A nanobody against a bacterial haloacid dehalogenase

The target is a bacterial haloacid dehalogenase: MATALLPDKLDPQRLAFDIDGVVADIMTTFIDLARERYKLHHLRYEDIVDFDLARCLQMDEAVIWEILELLLNRPDELAIALMPHAAPVLTRLAKENPLLFVTARDRAEPIFNWLIKNLPEASPTAIRVIATGDPDLKLDYLQTHKIAYFVEDRLETCFQLAHHGIQPLVFDQPWNRRRHHSFPVIYSWRDLDRILF

The starting binder is a nanobody: QVQLQESGGGLVQPGGSLRLSCAASGSSISKYGLGWYRQPPGKQREWVATISPRGILQYADSVKGRFAISRDNAKNTVYLQMNDLKPEDTAVYYCNAKFLFGVSWGQGTQVTVSS

Co-folded model of the target and the binder:
């Protein structure tokens, strides 16, 4: 079934973003750590076809958890890159509109510090991060902030949000391509640029 | 890595109560979201309740007012108190712990509500 078309334009004040897998390229860092520290040179980004890494990666589950703990606890100490073209779009948005990020991380501060470091031309006062502590808890925060559109890479979250009247915009990743859905798809930050400006 | 073990399931009559426990080992649960899910016979696994690291709670509509999730970080354990049980609550109940791109599931415990 074909995916829904992106809206022609949307109100930036009603848009919020996930961070990991949408803004922060954490899975490239995951692969780099696996290669560098554990000599797992066979792993490729395109192999990450499930949000549950143990179901799709050929590696010791204990190593998966160790690397994920680093990404959770110390994101600002790792060389995590922004997704391509995210910086200019977010910087331009921040000039006119506060940016709202809603993340499943347990604490906002480490990933907020990472955002500030990687968006030096955006005012820190324009950036707000809500850390829900669980990927299933984003709905209440989005409703409280009157969000109508949410950019998200986790399909289970997208289905939950759509059921409650929030339009998910699926950020295209290998881990959300195998499950059937009809939501609009963001293939890059260039797509977001077009619908915001 | 966190490992999870459920207990407390069993056979109970309609209207009765059970308390499920989920003991964690290998890592502290204090920074993770914790949830209870259930798989009724012949159906897909469905969400029941979630508790965040800061204690924010949410319940599926079908259990709201009857079930209570709680966590005891000092005992590294999450609980599900189930009251006013109904035959449609019959399922295998699972706990999980969630972080970034990972989830750890328990083995499950059977709850059967039958006269």
């Amino acid at each position: 079934m074909a995916t829904a078309l992106l809206p022609d334009k949307l109100d930036p004040q009603r848009l919020a973003f996930d961070i990991d897998g949408v803004v922060a390229d954490i899975m490239t860092t995951f692969i780099d750590l696996a290669r560098e520290r554990y000599k797992l040179h066979h792993l490729r980004y395109e192999d990450i076809v499930d949000f549950d890494l143990a179901r799709c990666l050929q590696m010791d589950e204990a190593v998966i958890w160790e690397i994920l703990e680093l990404l959770l606890n110390r994101p600002d100490e790792l060389a995590i890159a922004l997704m391509p073209h995210a910086a200019p779009v977010l910087t331009r948005l921040a000039k006119e509109n506060p940016l709202l990020f809603v993340t499943a991380r347990d604490r906002a501060e480490p990933i907020f510090n990472w955002l500030i470091k990687n968006l030096p031309e955006a005012s820190p006062t324009a950036i707000r991060v809500i850390a829900t502590g669980d990927p299933d808890l984003k709905l209440d925060y989005l409703q409280t902030h009157k969000i109508a559109y949410f950019v998200e890479d986790r399909l289970e979250t997208c289905f939950q949000l759509a059921h409650h009247g929030i339009q998910p915009l699926v950020f295209d990743q290998p881990w959300n391509r195998r499950r059937h859905h009809s939501f609009p798809v963001i293939y890059s930050w260039r797509d977001l640029d077009r619908i915001l400006f | 890595q966190v490992q999870l073990q459920e207990s407390g399931g069993g056979l109970v009559q309609p209207g009765g109560s059970l308390r499920l426990s989920c003991a964690a080992s290998g890592s502290s649960i204090s920074k993770y979201g914790l949830g209870w899910y259930r798989q009724p016979p012949g159906k897909q696994r469905e969400w029941v309740a979630t508790i965040s690291p800061r204690g924010i709670l949410q319940y599926a509509d079908s259990v709201k007012g009857r079930f209570a999730i709680s966590r005891d970080n000092a005992k590294n354990t999450v609980y599900l108190q189930m009251n006013d049980l109904k035959p449609e609550d019959t399922a295998v109940y699972y706990c999980n712990a969630k972080f970034l791109f990972g989830v750890s599931w328990g083995q499950g415990t059977q709850v059967t509500v039958s006269s």

Both are numbered sequentially, without an antibody numbering scheme. At the outset, the binder's CDR3 loop lies against hydrophobic target residues, including M27, F51, L53, W65, L68 and L72. Its CDR2, K98 and Y37 meet an acidic stretch running from target G133 to D140. All structures and outcomes here are computed, and none comes from an experiment. Each mutant is made from the running best, initially the starting binder, and compared with it.

The predicted outcome of G33->S is a large loss of binding. The CDR1 glycine only grazes target G133 and D134, and with serine the complex has no reliable placement. Glycine's small size or backbone freedom may matter here, and it stays.

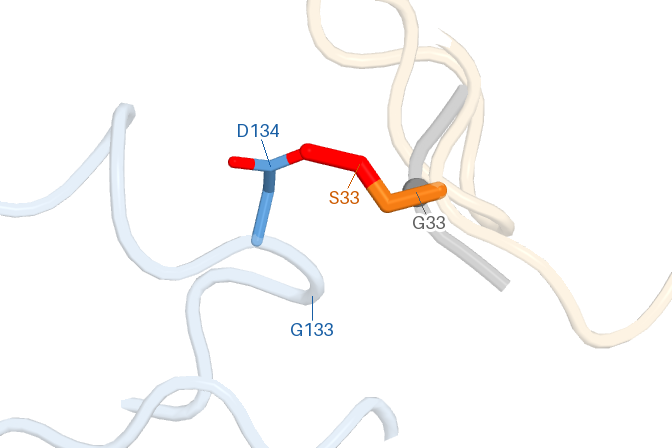
G33->S near target G133 and D134, with the old side chain gray, the new one orange and target residues blue. Only one of the repeated predictions is pictured each time, with dashes for its possible hydrogen bonds; the description keeps to bonds found in a majority of the models.

Put simply, P53->S/K98->L is predicted to make the binder stick far less tightly, and is dropped. Binder P53 rests on target G133, while K98 forms a salt bridge with target D134. The mutant finds no dependable pose. Losing that charge pair is a plausible cause, though the two mutations cannot be separated.

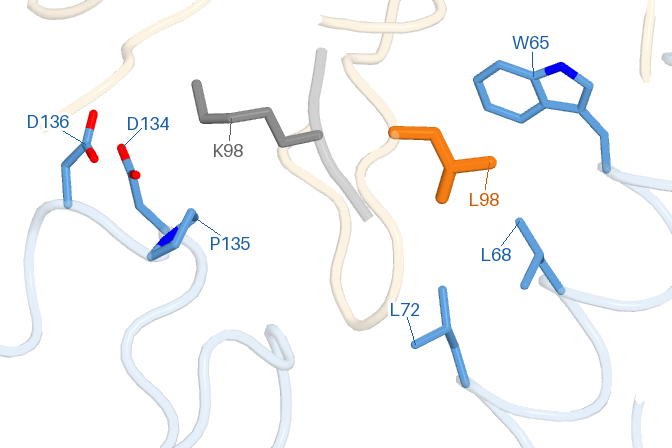
K98->L with target D134, P135 and D136.

The calculations indicate that P53->K/F101->R strongly favors complex formation, and this becomes the running best. Binder K53 trades proline's contact with target G133 for a salt bridge to D106. R101 keeps most of phenylalanine's neighbors (target M27, F51, L53 and W175), adds L68, and hydrogen bonds to the backbones of F51 and L53. Arginine may suit this pocket because its long stem can pack while its tip donates hydrogen bonds. The pose also shifts, bringing framework W47 onto target D136, L139 and Q160, so neither mutation gets sole credit.

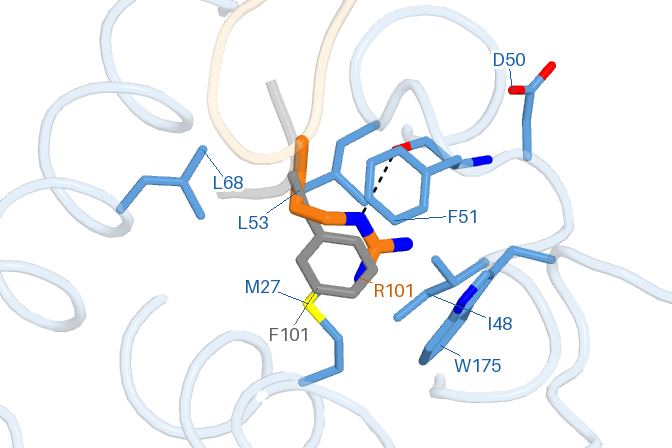
F101->R among target M27, F51, L53, L68 and W175.

With R54->F/F99->N installed, the nanobody is expected to be an inferior binder, so neither is kept. Binder R54 hydrogen bonds to the backbone of target D106, which phenylalanine's side chain cannot do. The mutant docks differently, with F54 on target W65, E66 and E69, while the small, polar N99 scarcely reaches the W65 that F99 packs against.

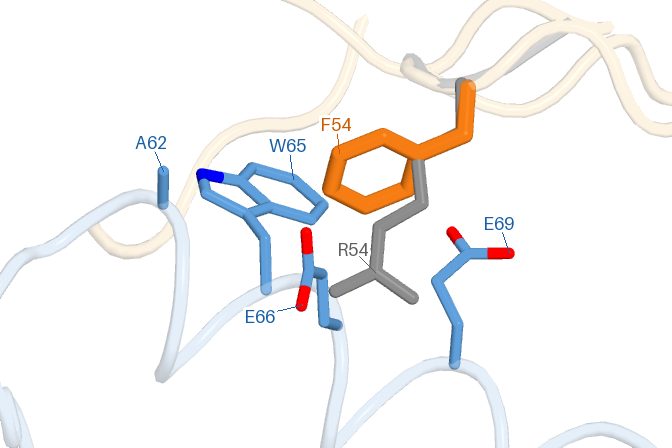
R54->F near target W65, E66 and E69, with the old binder laid onto the new pose.

The computed outcome of Y32->T/K98->R/R101->Q is a large loss of binding, with no credible pose, and the running best stands. Binder Y32 has no steady contact, but K98 now pairs with both target D134 and D136, and R101 fills the pocket. Arginine at 98 keeps the charge in a different shape, and glutamine at 101 is shorter and neutral; either could upset the fit.

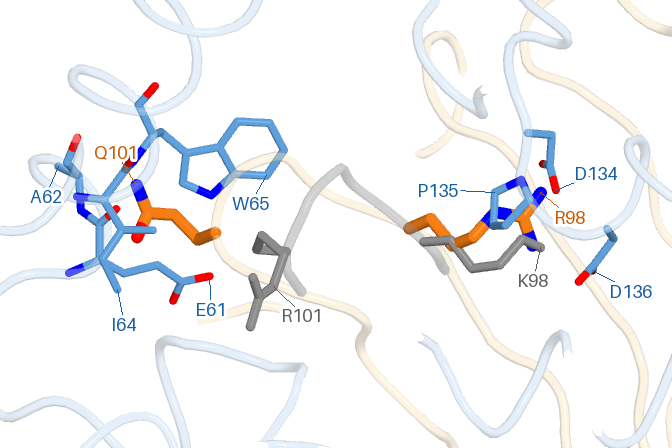
R101->Q and K98->R with target W65, D134 and D136, the mutant laid onto the earlier pose.

S52->V/F99->L is predicted to make the binder stick much less tightly, and is set aside. Binder S52 sits against target D134, but in the mutant's different pose V52 merely brushes E69. L99 still contacts target W65. A branched, nonpolar side chain may be a poor neighbor for the aspartate, although the change at 99 could also contribute.

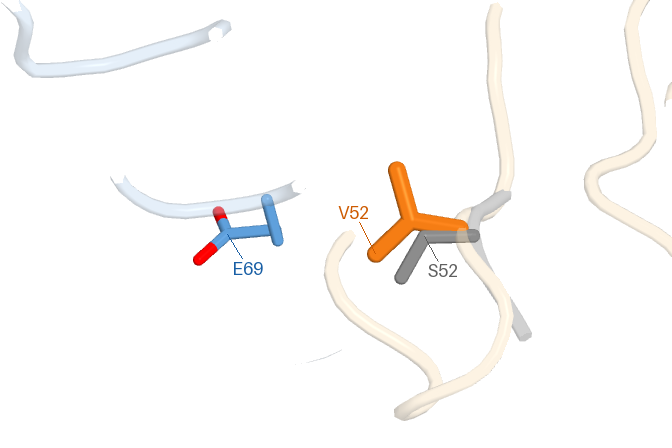
S52->V near target E69, with the old binder laid onto the new pose.

The calculations indicate that T50->S/V103->P strongly disfavors complex formation, leaving no settled pose, so both are discarded. Binder T50 packs and hydrogen bonds against target D136, whereas V103 hardly meets target D52. Serine keeps the hydroxyl but loses a methyl group, and proline restricts the backbone and removes its amide hydrogen. Either might be responsible.

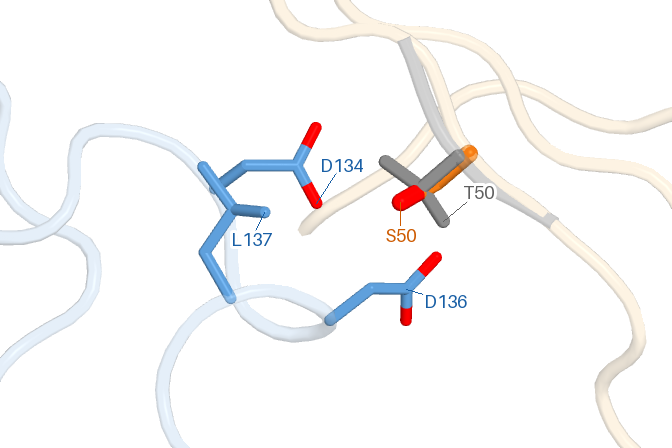
T50->S with target D134, D136 and L137, the mutant laid onto the earlier pose.

With L100->G/R101->E installed, the nanobody is expected to be a far inferior binder, and the pair is rejected. No trustworthy pose emerges. Glycine removes the side chain covering target L68 and L72. Glutamate reverses the charge at 101 and cannot donate hydrogen bonds to backbone carbonyls, so two neighboring anchors are probably weakened together.

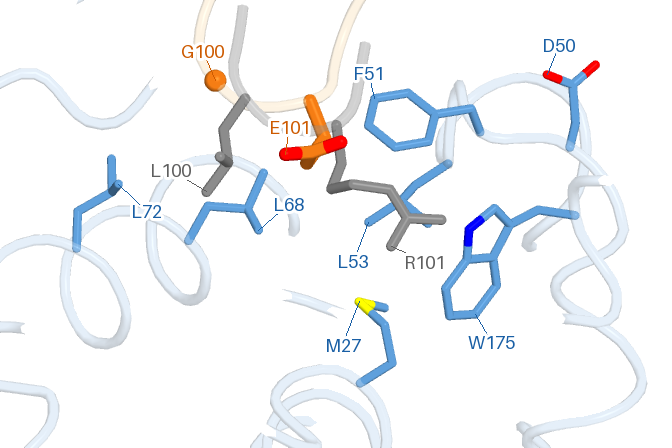
R101->E and L100->G with target F51, L53, L68 and L72, the mutant laid onto the earlier pose.

The predicted outcome of S52->T is a loss of binding, so serine stays. The residue moves from target D134 to G133 as the pose shifts, and binder W47 loses target D136, L139 and Q160. A few contacts form elsewhere, but one added methyl group seems enough to unsettle the framework's fit.

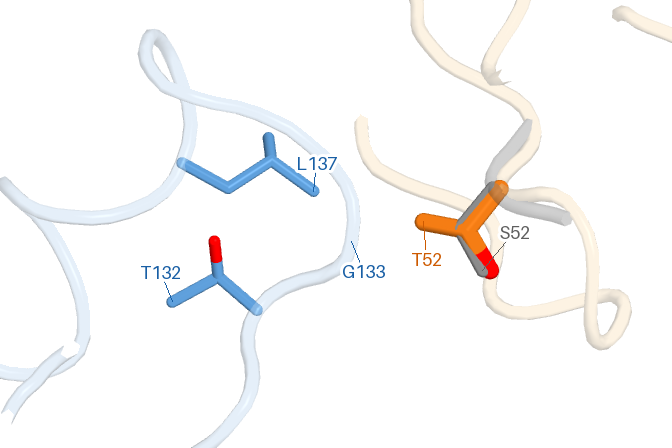
S52->T near target T132, G133 and L137, with the old binder laid onto the new pose.

Put simply, L100->V is predicted to make the binder stick more tightly, and it joins the running best. Valine touches the same target L68 and L72 as leucine does, so the contacts do not explain the gain.

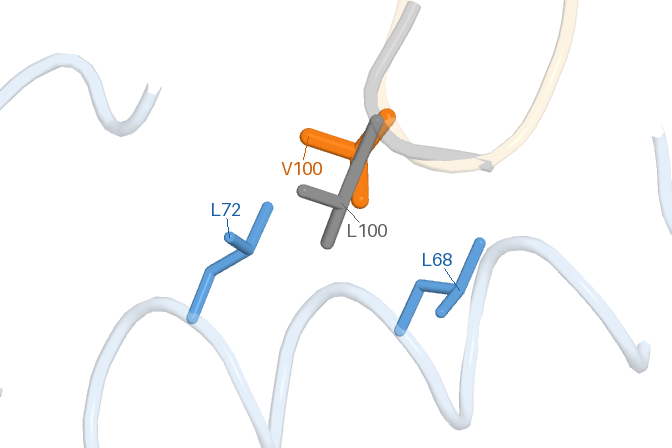
L100->V against target L68 and L72.

The calculations indicate that K53->L/Q58->E/R101->F strongly disfavors complex formation, and none is retained. The mutant cannot be placed with confidence. It gives up the salt bridge to target D106 and arginine's side-chain hydrogen bonding in the pocket, and puts an acid where binder Q58 meets target L137 and D140. All three make the binder more negative, which probably suits this acidic surface poorly.

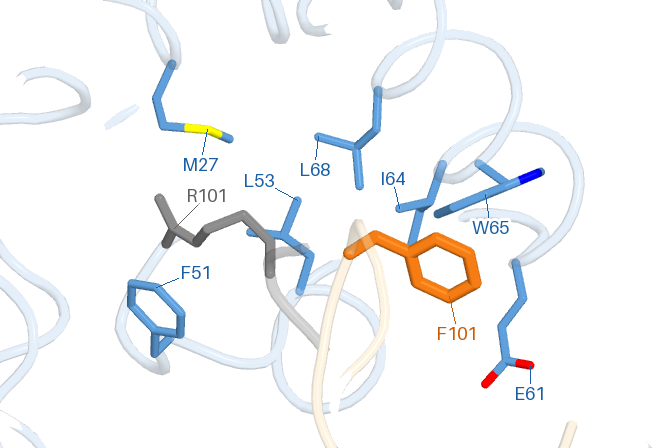
R101->F with target M27, F51, L53 and L68, the mutant laid onto the earlier pose.

With T50->R installed, the nanobody is expected to be a far inferior binder, and threonine is kept. Arginine replaces the hydrogen bond to target D136 with salt bridges to D134 and D136. However, the pose shifts, separating framework Q44 from target F159 and R45 from its partner, target E156. The added bulk apparently costs more than the new charge pairs return.

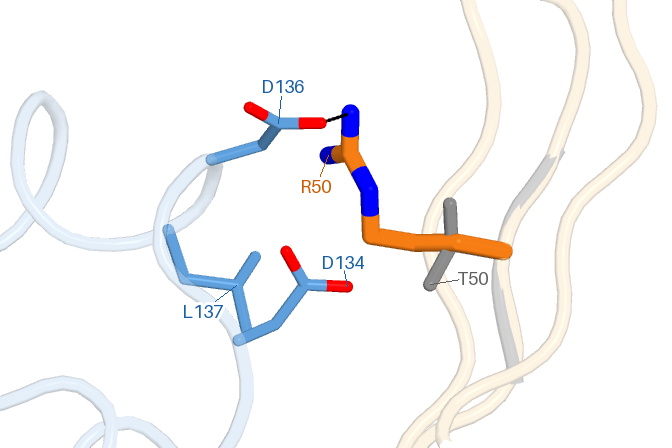
T50->R with target D134, D136 and L137, the old binder laid onto the new pose.

The computed outcome of I56->K/L57->I/G102->L is a gain in binding, giving a new running best. Binder K56 keeps the contact with target L137 and adds a hydrogen bond to the T132 backbone, while I57 only skims L137. Where glycine just brushes target F51 and D52, L102 nestles among A54, E61, I64, W65 and L68. Binder K31 and Y32 also reach target W65, though W47 and K98 lose some contacts. Filling that largely hydrophobic hollow is a likely contributor, but is not tested alone.

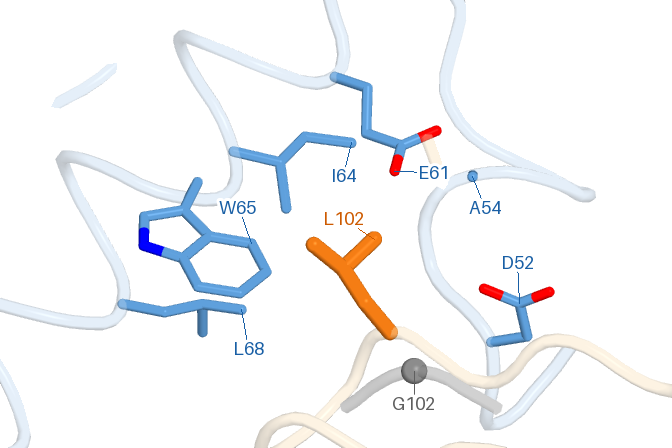
G102->L among target A54, E61, I64, W65 and L68.

G33->T/V100->L/R101->F is predicted to make the binder stick much less tightly, and is not carried forward. Binder T33 gains a hydrogen bond to the target G133 backbone, and L100 still covers L68 and L72. F101 occupies the pocket but loses target W175 and the hydrogen bond to F51. Since G33->S is unfavorable alone, and valine outperforms leucine at 100, the cost may be shared.

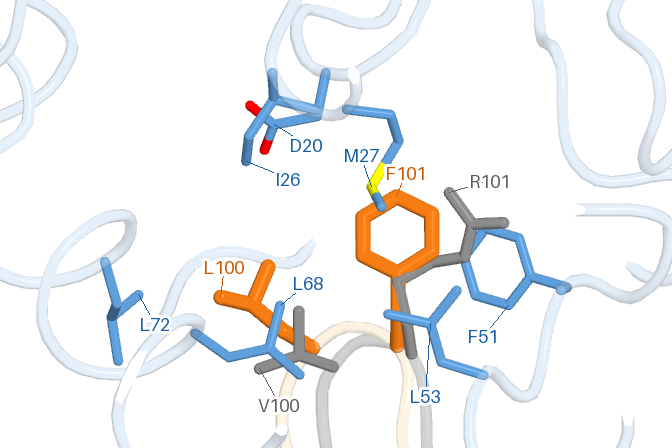
R101->F and V100->L with target M27, F51, L53, L68 and L72.

The calculations indicate that L102->N/V103->Y strongly disfavors complex formation, so the running best holds. Binder N102 hydrogen bonds to target E61 but abandons A54, I64, W65 and L68. Y103 keeps valine's backbone hydrogen bond to target D52 and adds contact with F51 and a hydrogen bond to R154. The new polar bonds seem not to repay the lost hydrophobic packing.

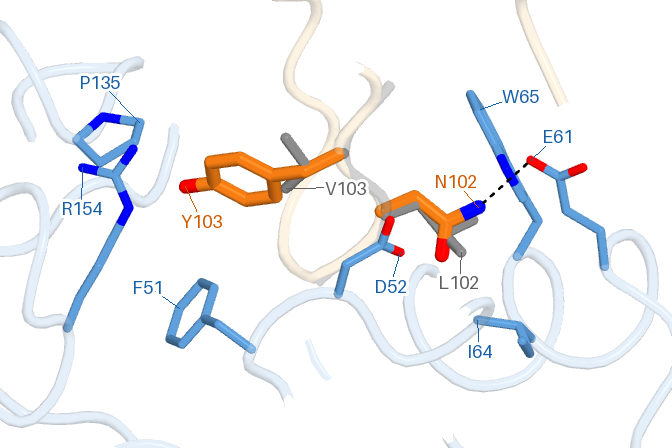
L102->N and V103->Y with target F51, D52, E61, W65 and R154.

With I57->V installed, the nanobody is expected to be an equivalent binder, and isoleucine remains. Both side chains make only glancing contact with target L137, so there is probably little to lose by trimming one.

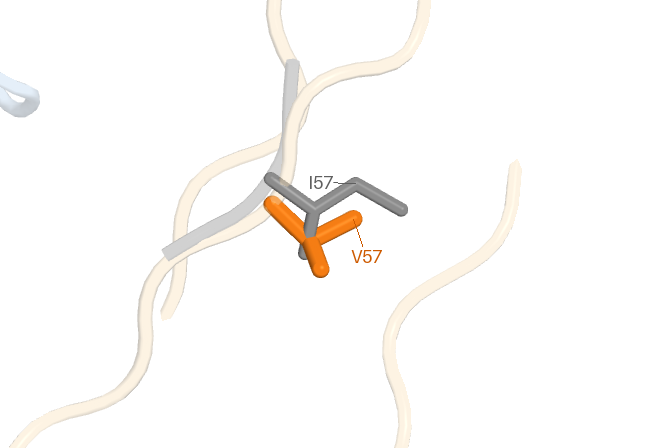
I57->V, with no target residue close enough to be drawn.

The predicted outcome of S52->Y/L102->Y is a large loss of binding, and neither is adopted. Binder Y52 presses on target D134, D136 and L137, which serine at most grazes. Y102 hydrogen bonds to target E61 but loses W65 and L68. The pose shifts, breaking the links from framework Y37 to target D136 and from R45 to target E156. One or both rings may be too large.

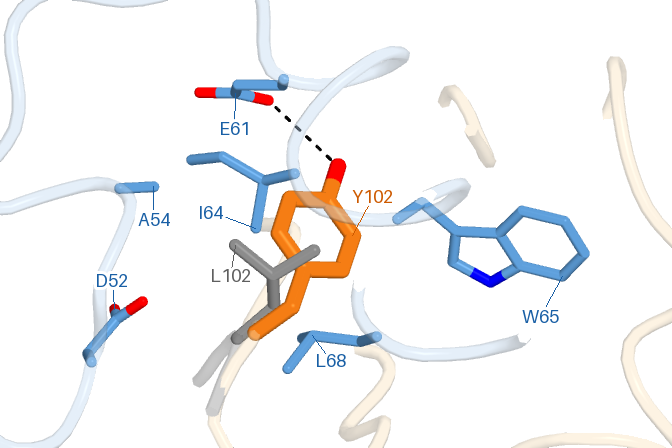
L102->Y with target A54, E61, I64, W65 and L68.

The best design overall carries P53->K/I56->K/L57->I/L100->V/F101->R/G102->L. It has a confidently modelled interface and is predicted to bind far better than the start: QVQLQESGGGLVQPGGSLRLSCAASGSSISKYGLGWYRQPPGKQREWVATISKRGKIQYADSVKGRFAISRDNAKNTVYLQMNDLKPEDTAVYYCNAKFVRLVSWGQGTQVTVSS

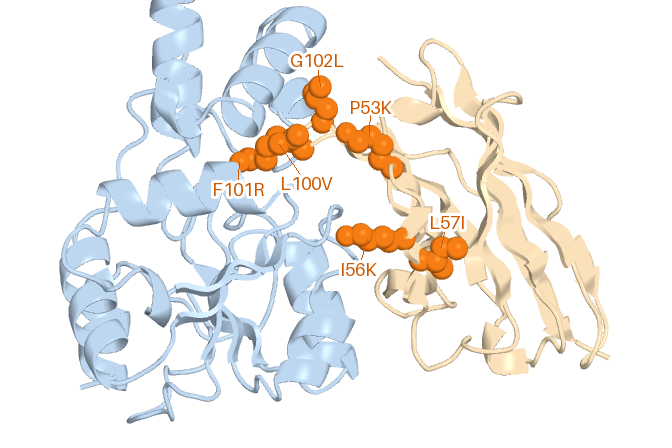
The final complex, with the target pale blue, the binder pale orange and side chains that differ from the start as orange spheres.

The predictions favor a CDR3 that covers the target's hydrophobic face: F99 and a compact V100 on target L68 and L72, and L102 beside target I64 and W65. They favor arginine at 101, where it can both pack and hydrogen bond in the pocket around target F51 and L53. On the acidic side, they favor binder K53 at target D106, K98 at D134 and D136, and K56 at the T132 backbone. Framework Y37, Q44, R45 and W47 extend the interface across target E156 to H164. Many of these preferences rest on mutations made together.

The predictions argue against enlarging binder G33, T50 or S52, stripping positive charge from 53, 98 or 101, or putting a polar side chain at 102, while position 57 accepts isoleucine or valine. Even an added salt bridge is best avoided if its bulk displaces the rest of the interface.